# Reading a binder's interface on a DsbA family protein

The target is a DsbA family protein from Streptomyces, and the binder is a 64-residue minibinder.

Target sequence: MDNTTDSGTTHLRPNATLDVWCELQCPDCHRAQADLRALRERYGDALEIRLRHFPLEKNKHAYAAAQAFEEAYEQGKGQQYAEAVLARTGELRERGEELLVEVARELGLDAEEFSSALIDGRHLLVVDADQAEGKAIGVKGTPTYVIDGQRLDGGKSQDGLRERIEEIADRLLQQ

Starting binder: FDFDDSDDPDFRELYRRLRRAYRKYVRRRHGRPPDDDDERRFFRFLRRRLPSRLRRYRRHHHHR

Here is the predicted structure of the unmutated complex.
């Protein structure tokens, strides 16, 4: 039993949260997936990585893709969905919601519920809230990372970015 | 905009879906039910987005 539980009280491991403001048509967010996989591998459940939405108003399918991610996340495959769509941004631009539903089917998601979610807009408030928060903290491009209140811009040189995130995460988790 | 008095079944069903999804999100994000600030955000969202979402919802149900 690998836990710190004592009698009468459950002690949770400290969690660190990495927020990543992202847009599913962004090539830099696609490139970031390798680093995010490495971070997930290194920290497991101790580091929660959350995709935060920053749709660009001029990108026709940005809001639909963000909502699609939220539905895929609710169905248990958010990470896989984001990775699949980011690998196919050209198709997303040309096919829009058709591609979004197709990816859901390929991943074995409930396509009828998925299509319903895109139609009724049930996740749109989440997308709006993420965008507003991103603007309020100074997000100007994607990806933008926030960990321990520190904002790191992923649109610049990528040299040392994952290492910086790891440095902060190690301190928060005392690793 | 009076959400509680609508007799429109499309409006009532759409409102229910939006509210349920939002409550799930708040629980996931904050570990609690919606507070007063969350409720105000939901209301602002409805005023901004509901007319277009209701039109799209109805078109889907009419063009089947």
């Amino acid at each position: 039993m690998d836990n710190t539980t004592d009698s009468g009280t459950t002690h949770l491991r400290p969690n660190a949260t990495l927020d990543v403001w992202c847009e599913l048509q962004c090539p830099d967010c696609h490139r970031a997936q390798a680093d995010l996989r490495a971070l997930r591998e290194r920290y497991g459940d101790a580091l929660e990585i959350r995709l935060r939405h920053f749709p660009l108003e001029k990108n026709k399918h940005a809001y639909a893709a963000a909502q699609a991610f939220e539905e895929a996340y609710e169905q248990g495959k958010g990470q896989q969905y984001a990775e699949a769509v980011l690998a196919r941004t050209g198709e997303l631009r040309e096919r829009g919601e058709e591609l979004l539903v197709e990816v859901a089917r390929e991943l074995g998601l409930d396509a009828e519920e998925f299509s319903s979610a895109l139609i009724d807009g049930r996740h749109l408030l989440v997308v709006d809230a993420d965008q507003a928060e991103g603007k309020a903290i100074g997000v100007k491009g994607t990806p933008t990372y926030v960990i321990d209140g520190q904002r790191l811009d992923g649109g610049k040189s990528q040299d040392g970015l994952r290492e910086r995130i790891e440095e902060i995460a190690d301190r928060l988790l005392q690793q | 905009f009076d959400f509680d008095d609508s007799d429109d079944p499309d409006f009532r069903e759409l409102y229910r879906r939006l509210r349920r999804a939002y409550r799930k999100y708040v629980r996931r994000r904050h570990g609690r039910p919606p507070d007063d600030d969350d409720e105000r955000r939901f209301f602002r969202f409805l005023r901004r987005r509901l007319p277009s979402r209701l039109r799209r919802y109805r078109r889907h149900h009419h063009h089947r």

The structures are computed models, and every effect on binding reported here comes from a computational interface score, not an experiment.

## Helix 1 beside the target's Arg50 and Arg52

True or false: the Leu14→Arg/Leu18→Ile/Arg29→Asp/Phe45→Lys variant would outperform the working design, here the starting binder, in binding the target.

Prediction: False, it would fall far behind. In the working design, helix 1 sets Leu14 on the target's Asp120, Leu18 on Arg122, and Arg29 in a salt bridge with Glu133, close to Arg50 and Arg52. Phe45, on helix 2, covers Leu124 and Leu125. The variant has no reliable modelled pose. One likely contributor is Lys45, a charged side chain facing two leucines. The working design stays as it is.

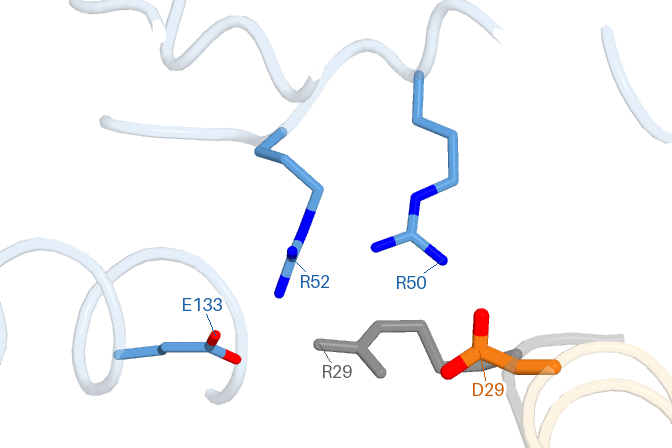
Arg29→Asp, old side chain gray and new one orange, laid onto the earlier pose beside the target's Arg50, Arg52 and Glu133 in blue. The close-ups each come from a single predicted structure, whose polar contacts are dashed; only those that persist from model to model count as bonds in the text.

Does Leu18→Met/Tyr25→Val/Arg29→Phe disrupt the binder's association with the target?

Prediction: Yes, severely. All three swaps are on helix 1, where Tyr25 rests on the target's Val126, Leu18 on Arg122, and Arg29 pairs with Glu133. The model can't place this variant with confidence. Phe29 has no charge to offer Glu133, which may be part of the problem. None of the swaps is kept.

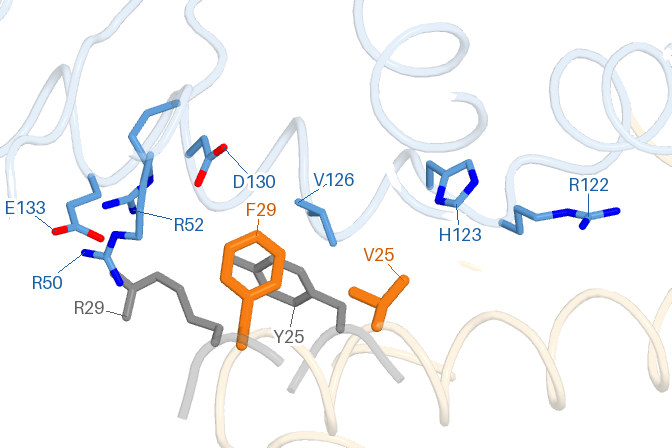
Arg29→Phe and Tyr25→Val near the target's Arg50, Arg52, Val126 and Glu133.

Say whether Tyr25→His/Arg28→Gln/Arg41→Trp/Arg48→Leu helps or hurts the binder's binding to the target.

Prediction: Hurts, and by a large margin. On helix 1, Arg28 makes a salt bridge with the target's Glu70 and lies on Tyr73, while Tyr25 covers Val126. On helix 2, Arg41 sits on Leu125 and Arg48 pairs with Asp128. No dependable pose emerges after the swaps. Neutral Gln28 can't replace the charge pairing with Glu70, a plausible share of the loss. The working design is unchanged.

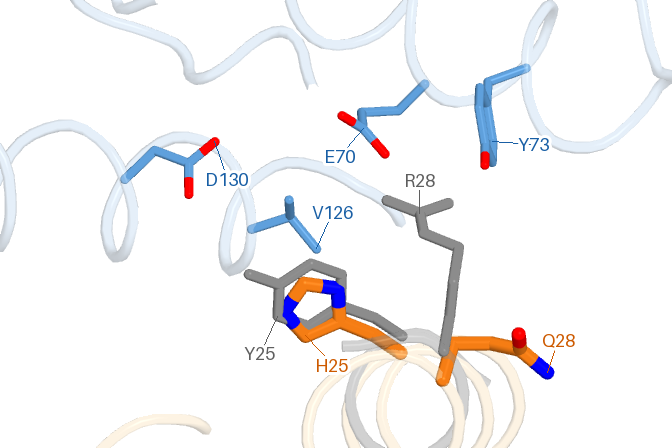
Arg28→Gln and Tyr25→His, laid onto the earlier pose, near the target's Glu70, Tyr73 and Val126.

Is binding to the target higher or lower after Arg29→Gln/Phe42→Asn/Arg49→Gln/His60→Phe?

Prediction: Much lower. Arg29 again gives up its pairing with the target's Glu133. On helix 2, Phe42 starts on Leu125, Arg49 on Leu124 with a salt bridge to Asp128, and His60 on Ile119. The modelled position of the variant can't be trusted. Asn42 is small and polar, so it is probably a poor cover for Leu125. All four swaps are dropped.

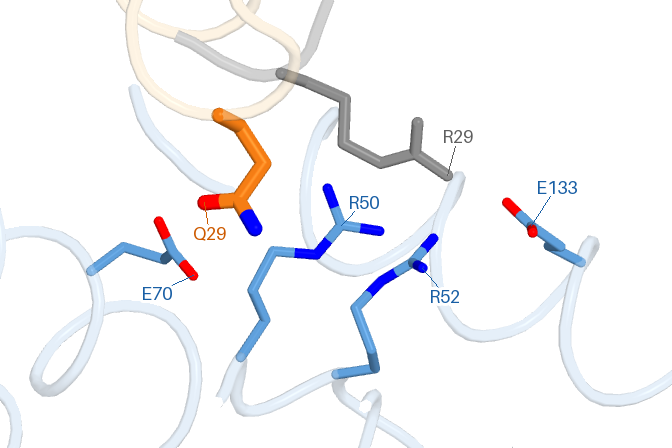
Arg29→Gln, laid onto the earlier pose, near the target's Arg50, Arg52 and Glu133.

## Helix 2 across the target's Leu125 and Ile119

True or false: the Tyr25→Leu/Phe45→Met/Arg56→Tyr variant would outperform the working design in binding the target.

Prediction: False, it would do worse. Leu25 stays on the target's Val126. Met45 leaves Leu124 but keeps Leu125 and reaches Asp128 and Ala129. Tyr56, on helix 2, stays on Ile119 but loses Arg56's salt bridge with Glu97. Elsewhere, the unchanged Arg29 loses its salt bridge with Glu133, and that missing charge pair may be costly. The working design carries on.

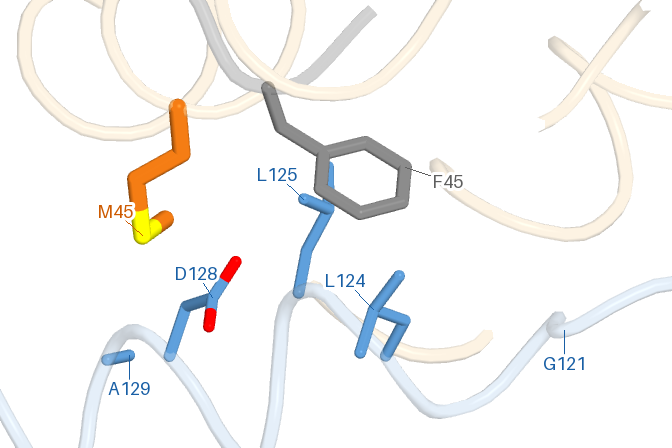
Phe45→Met near the target's Leu124, Leu125, Asp128 and Ala129.

Does Leu14→Phe/Leu18→Asp/Arg29→Trp/His60→Thr disrupt the binder's association with the target?

Prediction: Yes, it is weakened. The whole binder shifts. Phe14 just grazes the target's Asp120, Asp18 trades Arg122 for Leu125, and Thr60 keeps Ile119. Trp29 lies against Arg50 and Arg52, while Arg17 and Tyr25 pick up new hydrogen bonds. Trp is a large aromatic that can cover arginines, but it has no charge for Glu133, which may explain some of the drop. These swaps are set aside.

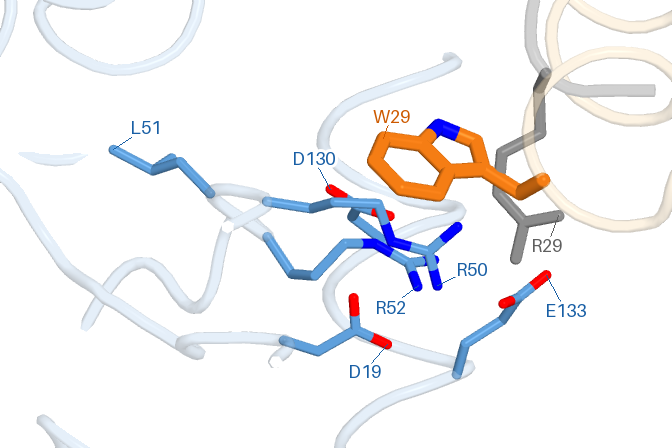
Arg29→Trp near the target's Arg50, Arg52 and Glu133.

Say whether Tyr25→Met/Arg48→Met/Arg56→Ala/Tyr57→Trp helps or hurts the binder's binding to the target.

Prediction: Hurts. Met25 holds on to the target's Val126, and Trp57, on helix 2, settles on Asp120, which Tyr57 only brushed. Met48 loses the salt bridge with Asp128 and finds no lasting contact. Ala56 loses the one with Glu97 and scarcely reaches Ile119, probably because it is so short. Arg29 gains a salt bridge with Asp130, yet the working design stays ahead.

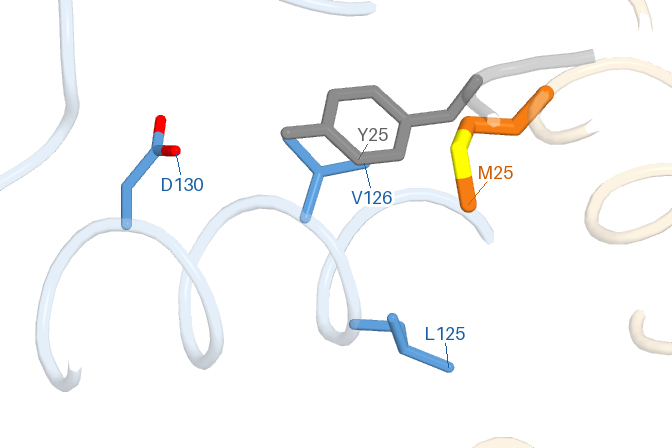
Tyr25→Met near the target's Leu125, Val126 and Asp130.

Is binding to the target higher or lower after Leu14→Phe/Phe42→Met/Arg49→Trp?

Prediction: Lower. Phe14 and Met42 keep their places on the target's Asp120 and Leu125. Trp49 lets go of both Leu124 and Asp128. Arg17 gains a salt bridge with Glu113 and Tyr25 a hydrogen bond with Asp130, while Arg53 loses one to the backbone of Leu118. With gains and losses mixed, the contacts don't single out a cause. The round adds nothing to the working design.

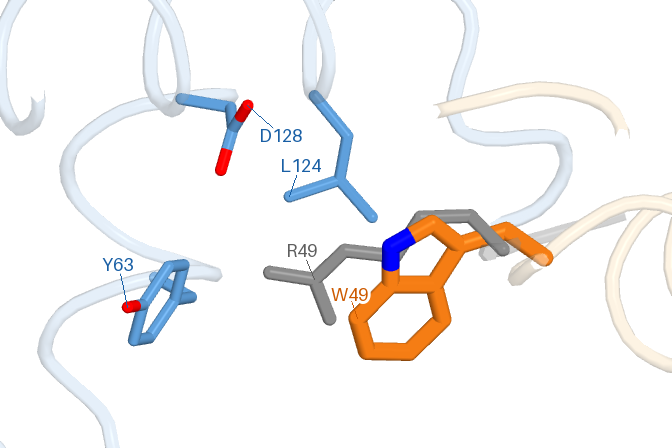
Arg49→Trp near the target's Tyr63, Leu124 and Asp128.

True or false: the Arg41→Phe/Arg49→His/Arg56→Val variant would outperform the working design in binding the target.

Prediction: False, it would do far worse. Phe41 looks promising, spreading over the target's Leu125, Asp128 and Ala129. His49 keeps Leu124 but not the salt bridge with Asp128. Val56 loses Glu97 and has only a faint touch on Ile119. Its short side chain may matter, but the contacts don't account for so large a drop. The working design holds.

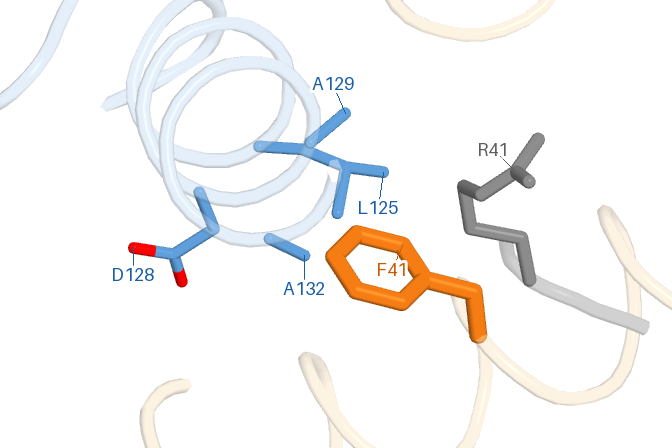
Arg41→Phe near the target's Leu125, Asp128 and Ala129.

Does Leu18→Phe/Arg56→Val/Tyr57→Asn disrupt the binder's association with the target?

Prediction: Yes, badly. Beforehand, Leu18 lies on the target's Arg122, Arg56 pairs with Glu97 and covers Ile119, and Tyr57 makes only marginal contact with Ile119 and Asp120. Afterwards the model is unsure where the binder sits. Val56 is short and uncharged, so it is probably a weak stand-in for Arg56. Nothing is carried forward.

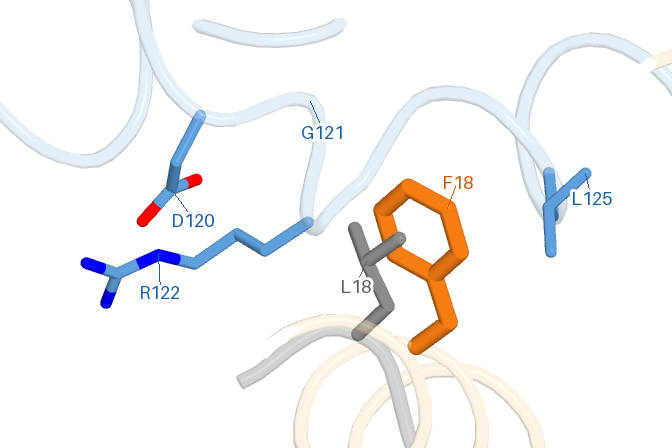
Leu18→Phe near the target's Asp120, Gly121, Arg122 and Leu125.

## Around the target's Asp120 and Arg122

Say whether Arg17→Val/Arg29→Asp/Arg48→Tyr/His60→Phe helps or hurts the binder's binding to the target.

Prediction: Hurts, heavily. On helix 1, Arg17 has a salt bridge with the target's Asp120, though it also sits near the like-charged Arg122. Val17 touches both but can't form the bridge. Phe60 covers Ser115 and Ile119, while Asp29 and Tyr48 have no stable contact. Asp29 reverses the charge that paired with Glu133, a likely penalty. The working design remains.

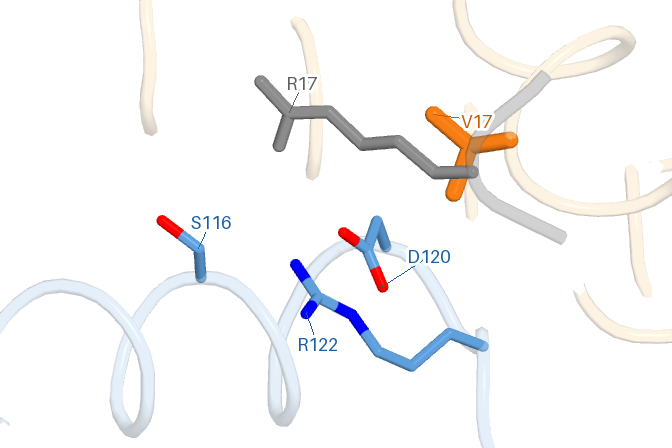
Arg17→Val near the target's Ser116, Asp120 and Arg122.

Is binding to the target higher or lower after Arg17→Gln/Ala21→Pro/Tyr22→Arg/Arg56→Tyr?

Prediction: Far lower. On helix 1, Ala21 nestles on the target's Arg122 and Tyr22 on Leu125. Arg17 pairs with Asp120, and Arg56 with Glu97. The variant's pose is too uncertain to read. Proline within a helix tends to distort it, so Pro21 is a reasonable suspect. All four swaps are discarded.

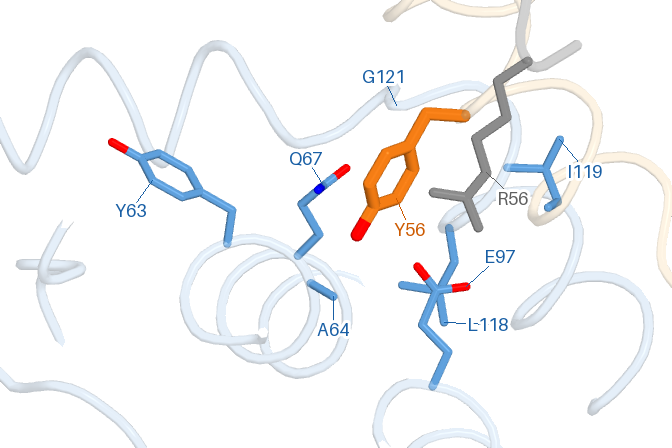
Arg56→Tyr, laid onto the earlier pose, near the target's Glu97, Leu118 and Ile119.

True or false: the Leu14→Arg/Ala21→Lys/Arg29→Gln variant would outperform the working design in binding the target.

Prediction: False, it would trail by a wide margin. The swaps touch three helix 1 contacts: Leu14 on the target's Asp120, Ala21 on Arg122, and Arg29 with Glu133. The model offers no firm placement. Lys21 would bring positive charge towards Arg122, which probably does not help. The working design is untouched.

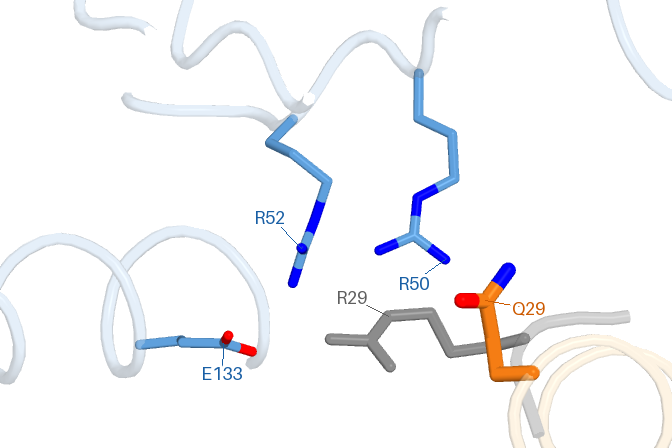
Arg29→Gln, laid onto the earlier pose, near the target's Arg50, Arg52 and Glu133.

Does Ala21→Leu/Tyr22→Met/Lys24→Ala/Phe45→Tyr disrupt the binder's association with the target?

Prediction: Yes, drastically. Lys24, on helix 1, starts in a salt bridge with the target's Glu74. Ala21 lies on Arg122, Tyr22 on Leu125, and Phe45 on Leu124 and Leu125. After the swaps no pose is convincing. Ala24 has no charge for Glu74, one plausible cost among several. The working design is still the starting binder.

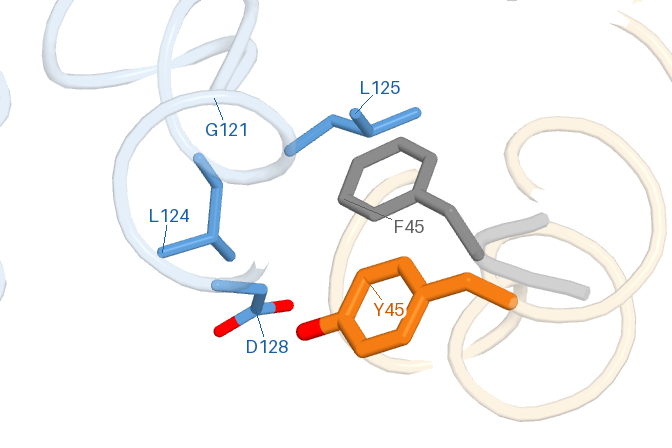
Phe45→Tyr, laid onto the earlier pose, near the target's Leu124, Leu125 and Asp128.

## The target's Asp128 edge and Asp120 corner

Say whether Lys24→Arg/Arg41→Tyr/Arg49→Phe/Arg53→Leu helps or hurts the binder's binding to the target.

Prediction: Helps. Arg24 keeps the salt bridge with the target's Glu74 and lies closer against it. Tyr41 covers Leu125 and Ala129 and hydrogen-bonds to Asp128, both side chain and backbone. Phe49 makes no steady contact, and Leu53 exchanges hydrogen bonds to the backbone of Leu118 and Ile119 for a light touch on Asp120 and Gly121. Tyr41 combines an aromatic ring with a polar hydroxyl, which may suit this mixed patch, but the four swaps share the credit. All four join the working design.

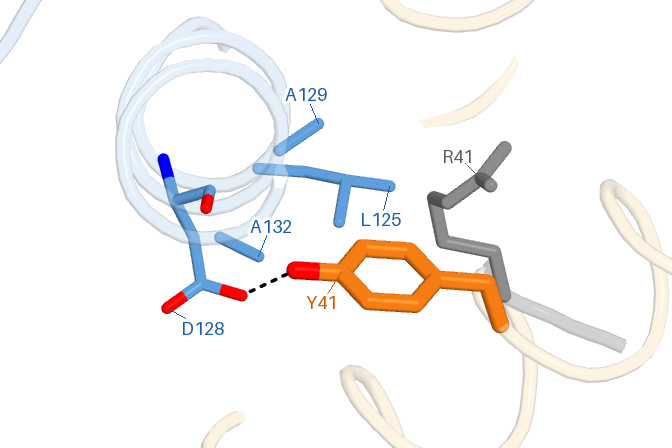
Arg41→Tyr near the target's Leu125, Asp128 and Ala129.

Is binding to the target higher or lower after Arg28→His/Arg56→His/Tyr57→Arg?

Prediction: Much lower. In the updated working design, Arg28 still pairs with the target's Glu70, Arg56 hydrogen-bonds to the backbone of Leu118 and Ile119, and Tyr57 lies on Asp120. The variant can't be placed reliably. Histidine is mostly uncharged at neutral pH, so His28 is probably a weaker partner for Glu70. The swaps are rejected.

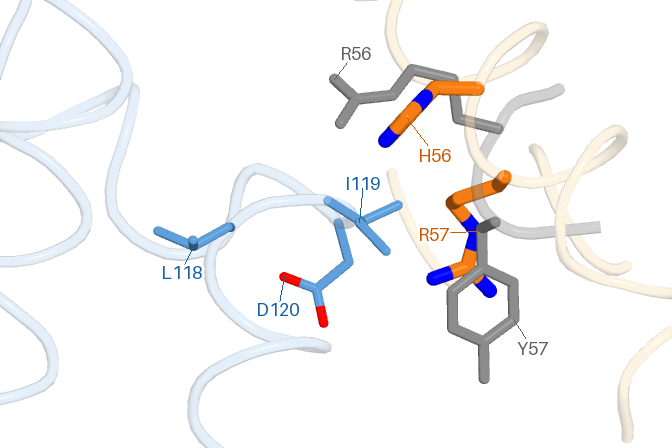
Arg56→His and Tyr57→Arg near the target's Leu118, Ile119 and Asp120.

True or false: the Arg17→Leu/Phe49→Glu/Tyr57→Phe variant would outperform the working design in binding the target.

Prediction: True, it would outperform it. Leu17 gives up a salt bridge with the target's Asp120 and a hydrogen bond with Ser116, but stays on Arg122. Phe57 keeps Asp120, and Glu49 is as free of steady contact as Phe49 was. His60 gains a hydrogen bond with Ser116, while Leu14 loses Asp120. Taking a positive charge away from Arg122 may help, though no single swap is isolated. All three are carried forward.

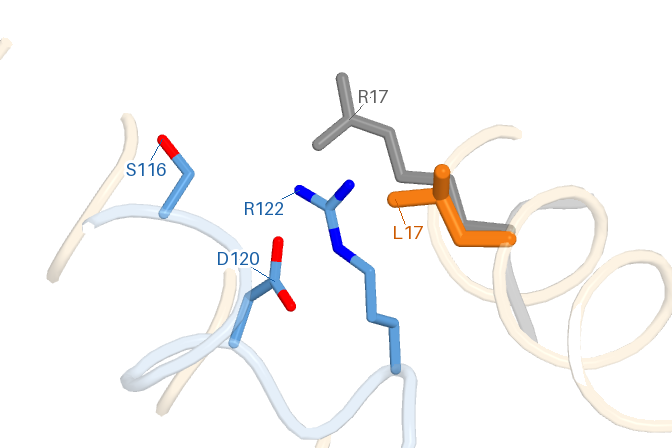
Arg17→Leu near the target's Ser116, Asp120 and Arg122.

Does Arg24→Ile/Arg29→His/Phe57→Arg/His60→Asn disrupt the binder's association with the target?

Prediction: Yes, very strongly. Arg24 lies on the target's Glu74, Arg29 pairs with Glu133, Phe57 covers Asp120, and His60 bonds to Ser116 and rests on Ile119. With all four replaced, the pose is no longer credible. Ile24 and the mostly neutral His29 both weaken the match to acidic residues, a probable factor. The working design keeps its side chains.

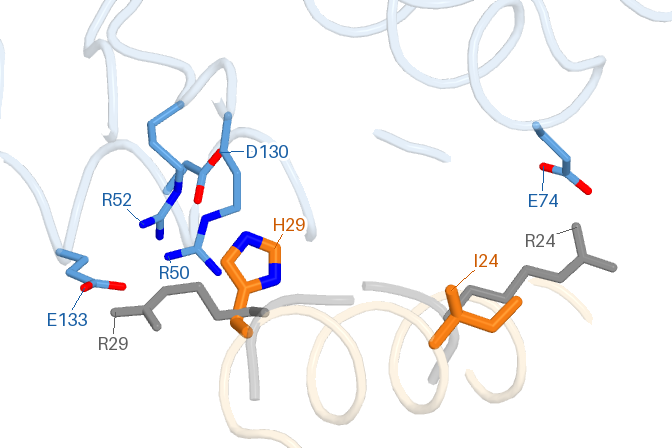
Arg29→His and Arg24→Ile, laid onto the earlier pose, near the target's Arg52, Glu74 and Glu133.

Say whether Leu17→Glu/Leu18→Tyr/Arg20→Asn/Ala21→Glu helps or hurts the binder's binding to the target.

Prediction: Hurts. Glu17 loses the target's Arg122 and finds nothing steady. Tyr18 moves to Leu125 and hydrogen-bonds to the backbone of Gly121, while Glu21 settles on Val126. Asn20 can't keep Arg20's salt bridge with Glu74, a likely cost. Further along, Phe57 loses Asp120 and His60 its bond to Ser116. These swaps go no further.

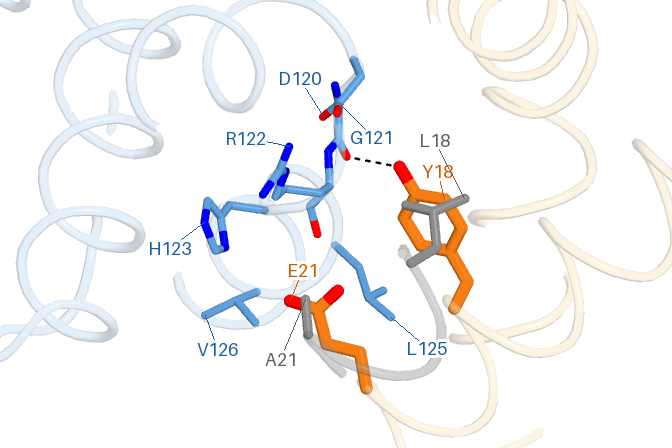
Leu18→Tyr and Ala21→Glu near the target's Gly121, Arg122, Leu125 and Val126.

The best design overall is therefore the start plus Arg17→Leu, Lys24→Arg, Arg41→Tyr, Arg49→Glu, Arg53→Leu and Tyr57→Phe. It is predicted to bind better than the starting binder.

Final binder: FDFDDSDDPDFRELYRLLRRAYRRYVRRRHGRPPDDDDERYFFRFLRRELPSLLRRFRRHHHHR

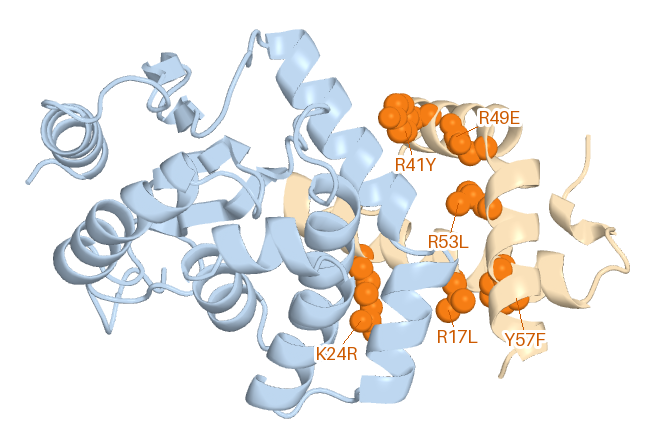
The whole final complex, target pale blue and binder pale orange, with side chains that differ from the start as orange spheres.

## What this target wants from a binder

The predictions favor positive charge on helix 1 where the target is acidic: Arg20 and Arg24 near Glu74, Arg28 at Glu70, and Arg29 at Glu133. Every round that replaces Arg28 or Arg29 loses, whether the newcomer is neutral, aromatic or acidic, though always alongside other swaps.

Around the target's Leu124, Leu125 and Val126, they favor aromatics: Tyr22 and Tyr25 on helix 1, Phe42 and Phe45 on helix 2. Lys, Met and Tyr at position 45 all appear in losing rounds. At 41, Tyr is in a winning set, while Phe and Trp are in losing ones, so a ring with a hydroxyl looks best beside Asp128.

Near the target's Asp120 and Arg122, they favor Leu17, Leu18, a small Ala21 and Phe57. Avoid proline or added positive charge at 21, and don't assume that an arginine at 57 will pay off just because Asp120 is there. Arg56 and His60 are also best left alone on present evidence.

Not every salt bridge is essential. Those from Arg17, Arg48 and Arg49 disappear on the way to the best design. Since swaps were always tested together, these are leanings, and single swaps would be the way to test them.